The starting design is a 90-residue helical minibinder that rests its second and third helices against TsaE, a tRNA threonylcarbamoyladenosine biosynthesis protein from Flavobacteriales. All structures here are models, and every effect on binding is a computed estimate that no experiment has tested.

Target sequence: MIIEIENESALKQAAEKLISTYGLGVYAFKGDMGAGKTTFIRNILHYIGISDFEGSPTFAIIQCYGGTNLIYHLDCYRIENQAEGFDIGLFELFTDSAYFFIEWPEKIESFLPTNVIWVYIRKEENSEKRIIEITHDNQP

Starting binder: MPSDKTPDEILDDFERKFKKERKKAKKAWKKAKKKGDDKAVDLVELRFAVAFMRLSLNAAKQFRAAGLEDGDDLDKLTRRVQKQNRKMFR

Predicted complex (target, then binder):
């Protein structure tokens, strides 16, 4: 699924489409710094009823939100050594019983489940447009 | 396996276990910071995040097993979990 984003209204519609299509589960957001990952996550959280978005986690790797379901927002930017993640059971925590929104998923890619919803965000050259490409289950 | 736990008992269990994990993580975090070991700091933070997720997901699982999936009960759980998350690394 490919979505062109020209404005905030289109971003809100993309967030609605994403969550209504896939529901609870693990969402991995790839894109360069400044591509709009955190802004898109804000719109997703707003769609599922969270109005107190606090931005990307800055003092810990994780931010949790409450509501009808548990929601975890992870920012893996500072993770450099993945070997210890296997030993502490990170692989076993990702389920379809909560929302997990992961920035910089390449830092923990070996621990992500096979049914991750991949969200690729890029900025078009010479434009304020963003392109959001979503893939699921088809990409090992 | 009837779950005998009330919503408050499940929440108190979660908060007690979280407090224990936070104390352990904070001690390890301070030790790593004092040594200037940035890799150890990152690992402590990752281990703590994993412990927090495990405890909060298990609490939610206990709520579901006890039939406490109604909006008010589950909402109370998730807000208490969020409150504890805000205390991480204070």
């Amino acid at each position: 699924m490919i979505i062109e984003i020209e404005n905030e209204s289109a971003l809100k519609q993309a967030a609605e489409k994403l969550i209504s299509t896939y529901g609870l589960g693990v969402y991995a957001f790839k894109g360069d710094m400044g591509a709009g990952k955190t802004t898109f996550i804000r719109n997703i959280l707003h769609y599922i009823g969270i109005s107190d978005f606090e931005g990307s986690p800055t003092f810990a790797i994780i931010q949790c939100y409450g509501g009808t379901n548990l929601i975890y927002h992870l920012d893996c930017y500072r993770i450099e050594n993945q070997a210890e993640g296997f030993d502490i059971g990170l692989f076993e925590l990702f389920t379809d019983s909560a929302y997990f929104f992961i920035e910089w998923p390449e830092k923990i890619e070996s621990f992500l489940p096979t049914n991750v919803i991949w969200v690729y965000i890029r900025k078009e050259e010479n434009s304020e447009k963003r392109i959001i490409e979503i893939t699921h289950d088809n990409q090992p | 396996m009837p779950s005998d736990k009330t919503p408050d008992e499940i929440l108190d269990d979660f908060e007690r276990k979280f407090k224990k994990e936070r104390k352990k993580a904070k001690k390890a975090w301070k030790k790593a910071k004092k040594k200037g070991d940035d890799k150890a700091v990152d690992l402590v933070e990752l281990r703590f995040a994993v412990a927090f997720m495990r405890l909060s997901l298990n609490a939610a699982k206990q709520f579901r097993a006890a039939g406490l999936e109604d909006g008010d009960d589950l909402d109370k759980l998730t807000r208490r979990v969020q409150k504890q998350n805000r205390k991480m690394f204070r």

On binder helix 2, L46, V50, M53 and L57 cover a hydrophobic surface that includes the target's I62, Y72, I88, L93 and F100, while D42 and E45 form salt bridges with the target's R78. On helix 3, Q82 and N85 make hydrogen bonds along the target's stretch from Q63 to G66. Each step edits the binder and is compared with the best design so far.

Problem 1. What does G71E, in helix 3, do to the starting design?

Solution. Predicted affinity increases, and the edit is kept. Neither residue touches the target consistently, so direct contacts do not explain the gain. Glutamate suits a helix better than flexible glycine does and may steady helix 3.

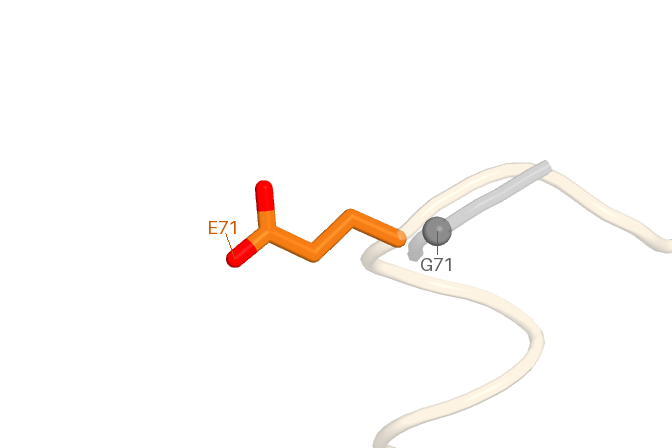
G71E, with no target residue close enough to draw; close-ups show old side chains in gray, new ones in orange and target residues in blue. Each close-up shows one of several predicted models, with close polar atoms joined by dashes; the text counts only contacts that most of the models share.

Problem 2. What follows from A60R in helix 2 together with Q82R in helix 3?

Solution. The pair decreases predicted affinity and is dropped. Binder R60 leans on the target's L70, which alanine only grazed. Binder R82 keeps glutamine's hydrogen bond to the backbone of target C64 and adds salt bridges to D52 and E54. Attractive new charge pairs thus do not guarantee a better design.

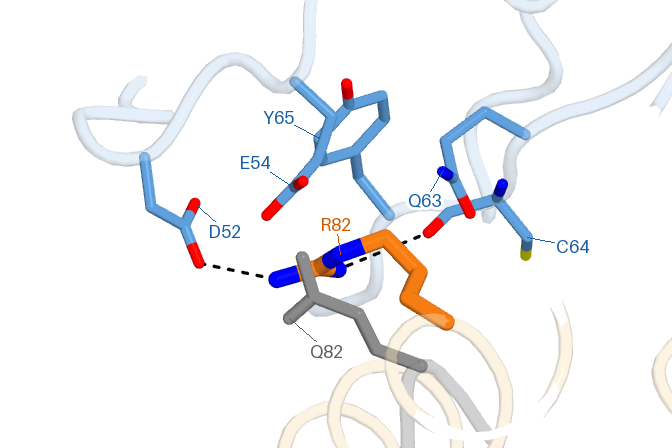
Q82R near target D52, E54, Q63, C64 and Y65, with the old binder laid onto the new pose.

Problem 3. How does A60R fare alone?

Solution. Predicted affinity decreases, so alanine stays. The arginine meets the target's L70 and hydrogen-bonds to the G67 backbone, but the binder moves and its F52 leaves the target's Y72. A long side chain may not fit here without disturbing the helix. The previous loss therefore cannot be pinned on Q82R.

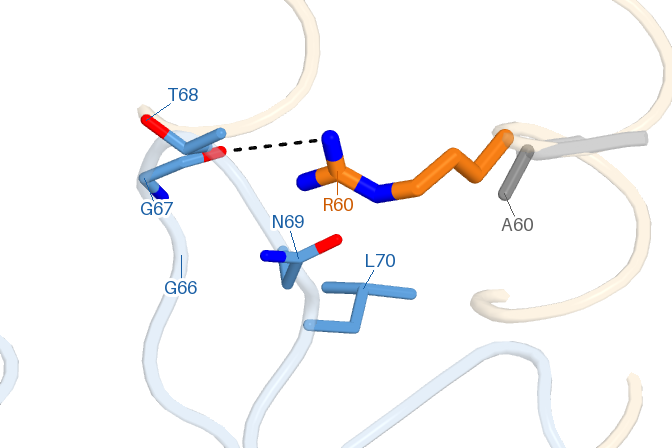
A60R beside target G66, G67, T68, N69 and L70.

Problem 4. What happens with K39L and L46M, both in helix 2?

Solution. The result is a decrease in predicted affinity, and neither is kept. Binder K39 lay against the target's N81, whereas leucine only brushes E84. Binder M46 retains target I79 and trades F86 for I61 and I88. Leucine may suit the polar surroundings of position 39 poorly, but either edit could be responsible.

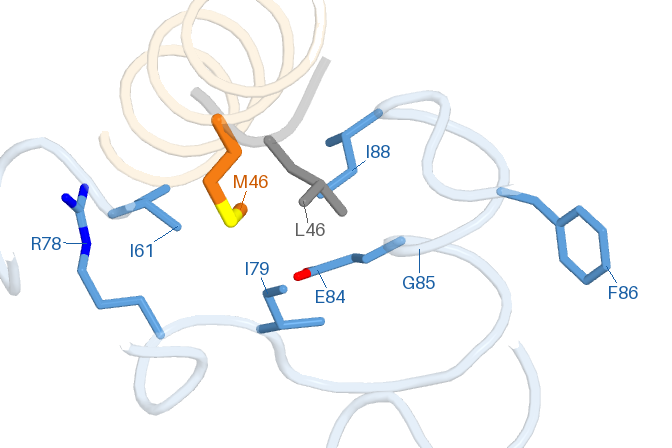
L46M among target I61, R78, I79, E84, G85, F86 and I88.

Problem 5. How does the binder respond to S56E and A60F in helix 2, with V81I in helix 3?

Solution. Predicted affinity decreases, and all three are discarded. Binder E56 preserves serine's hydrogen bond to target Y72, and both E56 and F60 press against L70. Binder I81 loses the contact valine had with that leucine. The binder repositions, pulling its F52 off target I62 and Y72, which suggests crowding by the larger side chains.

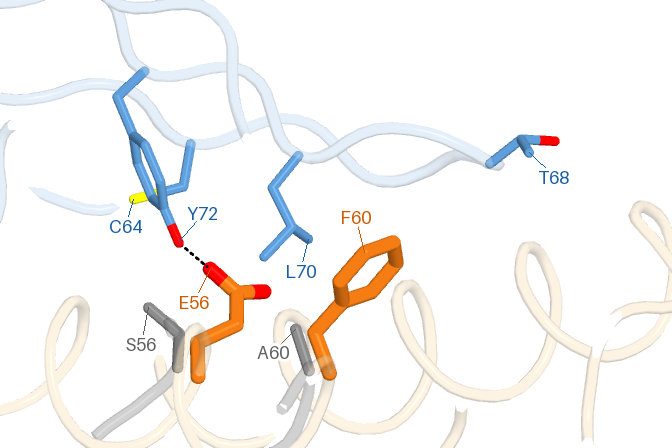
S56E and A60F near target C64, T68, L70 and Y72.

Problem 6. What is the effect of M88A, near the end of helix 3?

Solution. Predicted affinity is essentially unchanged, and methionine stays. It rested on the target's I62, while alanine just skims F59. That contact appears dispensable, perhaps because helix 2 also covers I62.

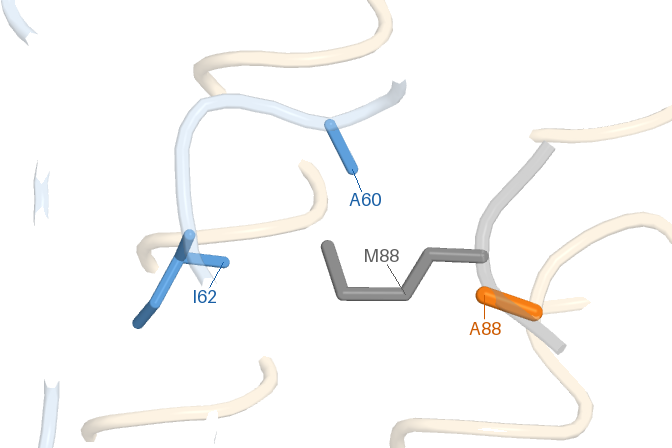
M88A near target A60 and I62.

Problem 7. What do R47Q and A49N do in helix 2?

Solution. They leave predicted affinity about level and are not adopted. Where arginine had no lasting contact, binder Q47 touches target I88 and hydrogen-bonds to the D87 backbone. Binder N49 gives up alanine's contact with I62, and the binder settles differently. A gain and a loss may cancel, or both may matter little.

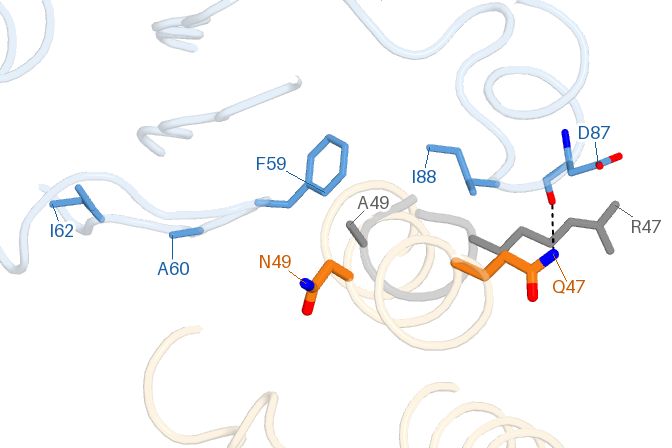
R47Q and A49N with target F59, A60, I62, D87 and I88.

Problem 8. What comes of Q82H and M88I in helix 3?

Solution. Predicted affinity decreases, and the pair is set aside. Binder H82 still bonds to the backbone of target C64 but loses glutamine's contact with Y65. Binder I88 leaves target I62 and hardly reaches A60. Since alanine was tolerated at 88, suspicion falls on the histidine, although isoleucine's branched shape could carry its own cost.

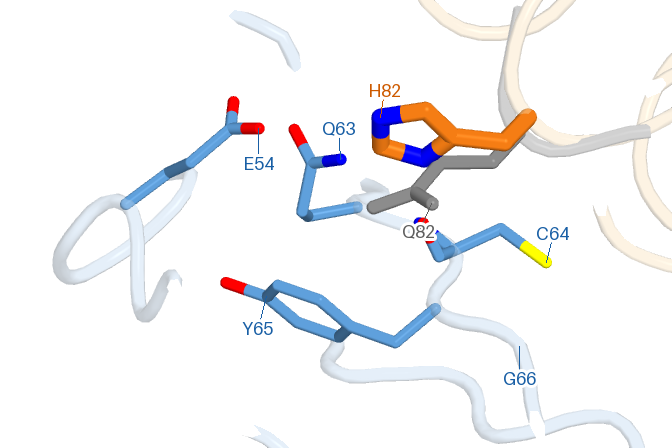
Q82H beside target E54, Q63, C64, Y65 and G66.

Problem 9. What happens when W29Y in helix 1 joins D38K and L43A in helix 2?

Solution. Together they increase predicted affinity, and all are carried forward. Binder position 29 stays off the target. Positions 38 and 43 had no stable contacts, but K38 now lies against target E80 and bonds to the R78 backbone despite the nearby positive charge, while A43 meets A83. Binder D42 gains hydrogen bonds to the backbone of target E80 and N81. A smaller residue at 43 may let the helix approach this loop, though no edit is tested alone.

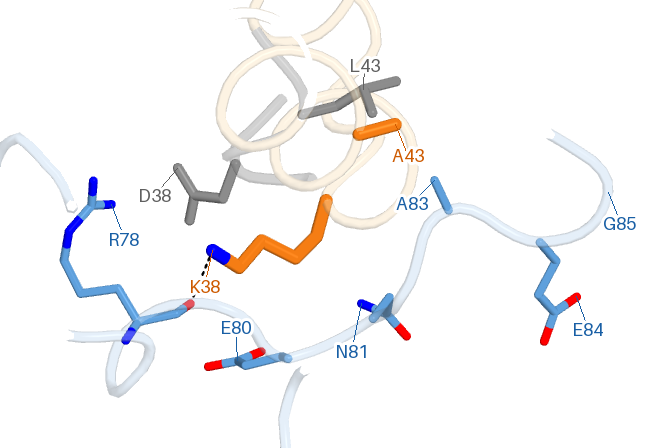
D38K and L43A near target R78, E80, N81, A83, E84 and G85.

Problem 10. How do E45N and R47M, in helix 2, affect the design?

Solution. Predicted affinity decreases sharply, and both are rejected. Binder E45 had touched target I61 and formed a salt bridge with R78, while binder R47 lay on I88. The variant cannot be placed reliably, so its contacts are unknown. Neutral asparagine cannot replace the salt bridge, a plausible but unproven cause.

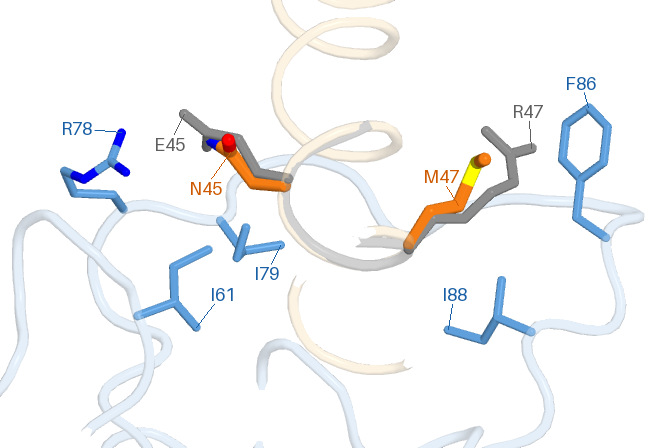
E45N and R47M near target I61, R78, I79, F86 and I88, with the variant laid onto the earlier design's pose.

Problem 11. What results from K39F and R54L in helix 2?

Solution. A decrease in predicted affinity rules out the pair. Binder F39 still touches target N81 but lacks lysine's salt bridge to E84. Binder L54 reaches target L93 but cannot make arginine's hydrogen bond to the I88 backbone. Either lost polar interaction might account for the decline.

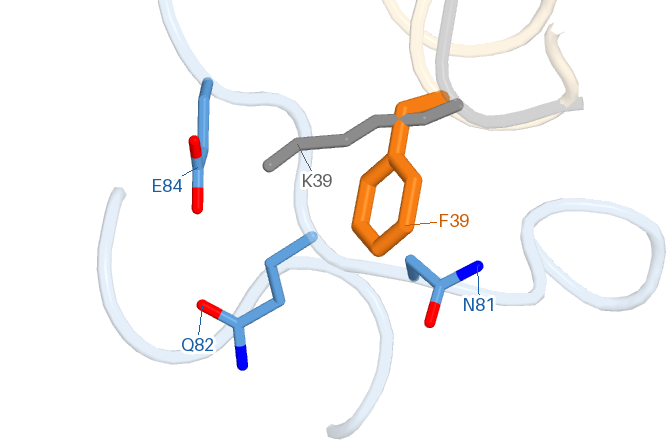
K39F beside target N81, Q82 and E84.

Problem 12. What do M53I and L57K in helix 2 do alongside M88F in helix 3?

Solution. They decrease predicted affinity greatly and are dropped. Binder I53 keeps most of methionine's hydrophobic partners but misses target L74. Binder K57 stays on Y72 and replaces leucine's packing against L93 and D96 with hydrogen bonds to T95 and the L93 backbone. Binder F88 loses touch with I62. Weaker packing at the center is a likely cause, but the edits cannot be separated.

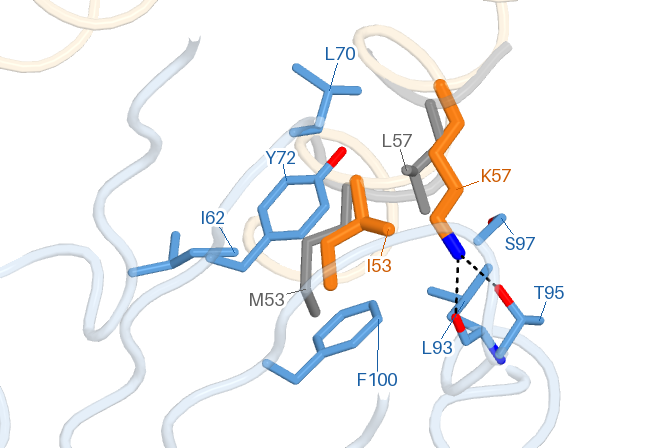
M53I and L57K among target I62, L70, Y72, L93, T95, S97 and F100.

Problem 13. What about K38S with L57R, both in helix 2?

Solution. Predicted affinity decreases steeply, so neither is retained. Binder S38 loses lysine's hold on target R78 and E80. Binder R57 keeps Y72 but leaves L93 and D96. Both variants with a positive charge at 57 fare badly, suggesting a preference for a hydrophobic side chain, though both include other edits.

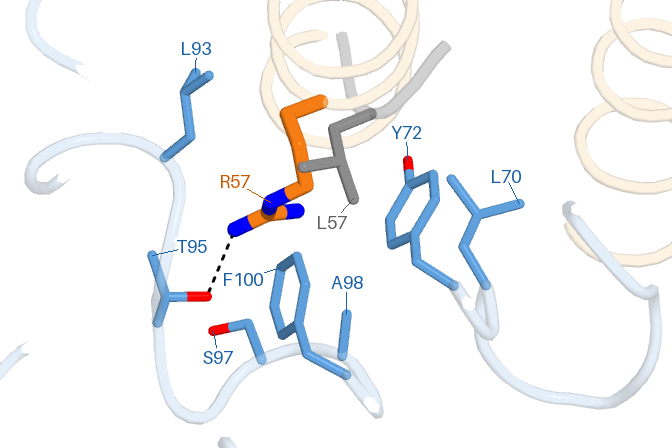
L57R near target L70, Y72, L93, T95, S97, A98 and F100.

Problem 14. What does R54V, in helix 2, do by itself?

Solution. This edit causes a large decrease in predicted affinity, and arginine stays. Valine only grazes target L93 and, like leucine earlier, cannot bond to the I88 backbone. Farther along the helix, binder K38 and D42 also lose hydrogen bonds to the target. Arginine's long reach and polar tip probably help anchor the helix.

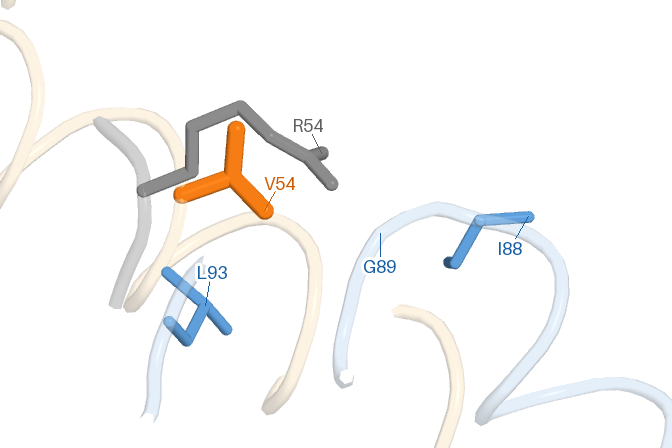
R54V beside target I88, G89 and L93.

Problem 15. How does A43Y, in helix 2, fare?

Solution. Predicted affinity decreases by a wide margin, and the edit is discarded. Alanine sat against target A83, whereas tyrosine rests on I88. The binder shifts, and its K38 detaches from target R78 and E80. The ring seems too bulky for this close approach, consistent with the gain when leucine gave way to alanine in step 9.

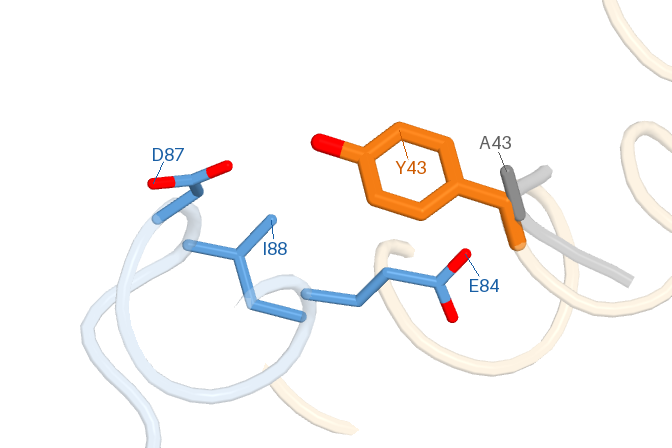
A43Y near target E84, D87 and I88, with the old binder laid onto the new pose.

Problem 16. What is the effect of T78V and N85A in helix 3?

Solution. With these edits predicted affinity decreases, and they are not kept. Binder position 78 swaps contact with target G66 for C64. Binder A85 touches F59 but forfeits asparagine's hydrogen bonds to Q63 and the backbone of I62 and C64. An exposed strand backbone suits polar partners, which may explain the loss.

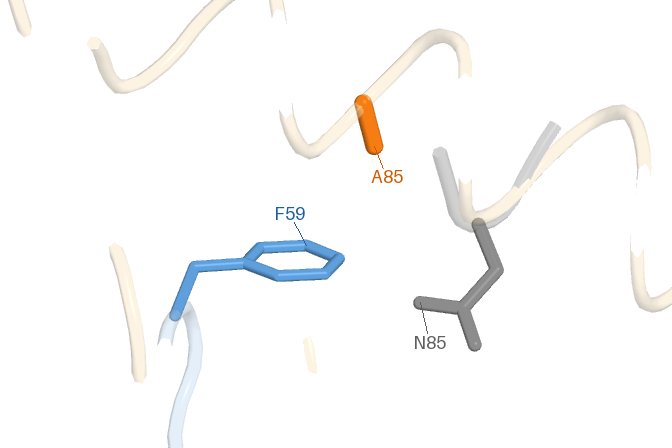
N85A near target F59, with the old binder laid onto the new pose.

Problem 17. What follows from F52L in helix 2 and V81A in helix 3?

Solution. Predicted affinity increases, and both are kept. Binder L52 meets the same target residues as phenylalanine, I62, C64 and Y72, while A81 largely withdraws from the C64 that valine touched. Smaller side chains may let the helices seat better, but the contacts do not settle why. Binder N85 even loses its bonds to target Q63 and C64, so those are apparently not essential.

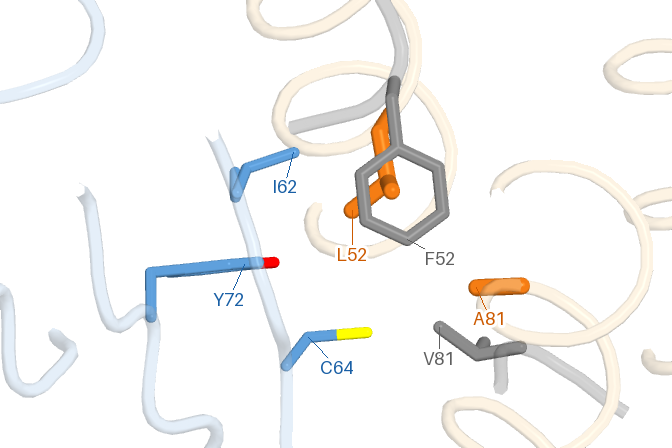
F52L and V81A beside target I62, C64 and Y72.

The best design overall comes from step 17 and carries W29Y, D38K, L43A, F52L, G71E and V81A. Its predicted affinity is far higher than that of the start, and its interface is modeled with confidence.

Final binder: MPSDKTPDEILDDFERKFKKERKKAKKAYKKAKKKGDKKAVDAVELRFAVALMRLSLNAAKQFRAAGLEDEDDLDKLTRRAQKQNRKMFR

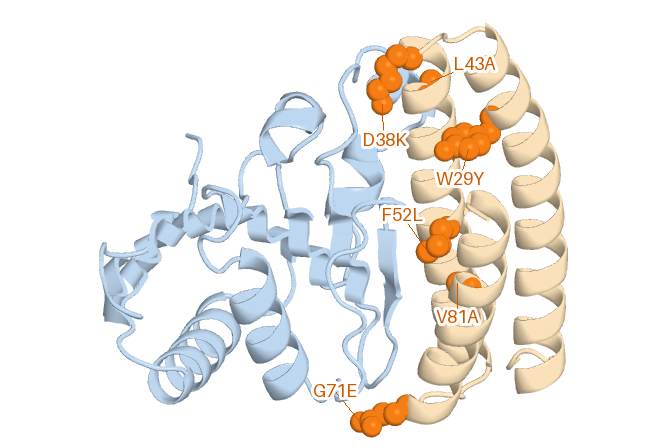
The whole final complex, with the target pale blue, the binder pale orange and the side chains that differ from the start as orange spheres.

For this target, the predictions favor a hydrophobic center on helix 2, with binder V50, L52, M53 and L57 covering the target's I62, Y72, L93 and their neighbors. Polar anchors surround it: binder R54 bonds to the backbone of target I88, E45 pairs with R78, and K38 and D42 hold the loop from R78 to N81. On helix 3, they favor polar T78, Q82 and N85 along the target's I62 to G66, glutamate over glycine at 71, and small residues at 81 and, on helix 2, at 43 and 60.

The clearest things to avoid, each predicted from a single edit, are tyrosine at binder position 43, valine at 54 and arginine at 60. Combined edits also argue against a positive charge at 57, losing the acid at 45, or replacing K39 with a hydrophobic residue. Throughout, the models favor side chains that let the helices sit close while preserving their polar anchors.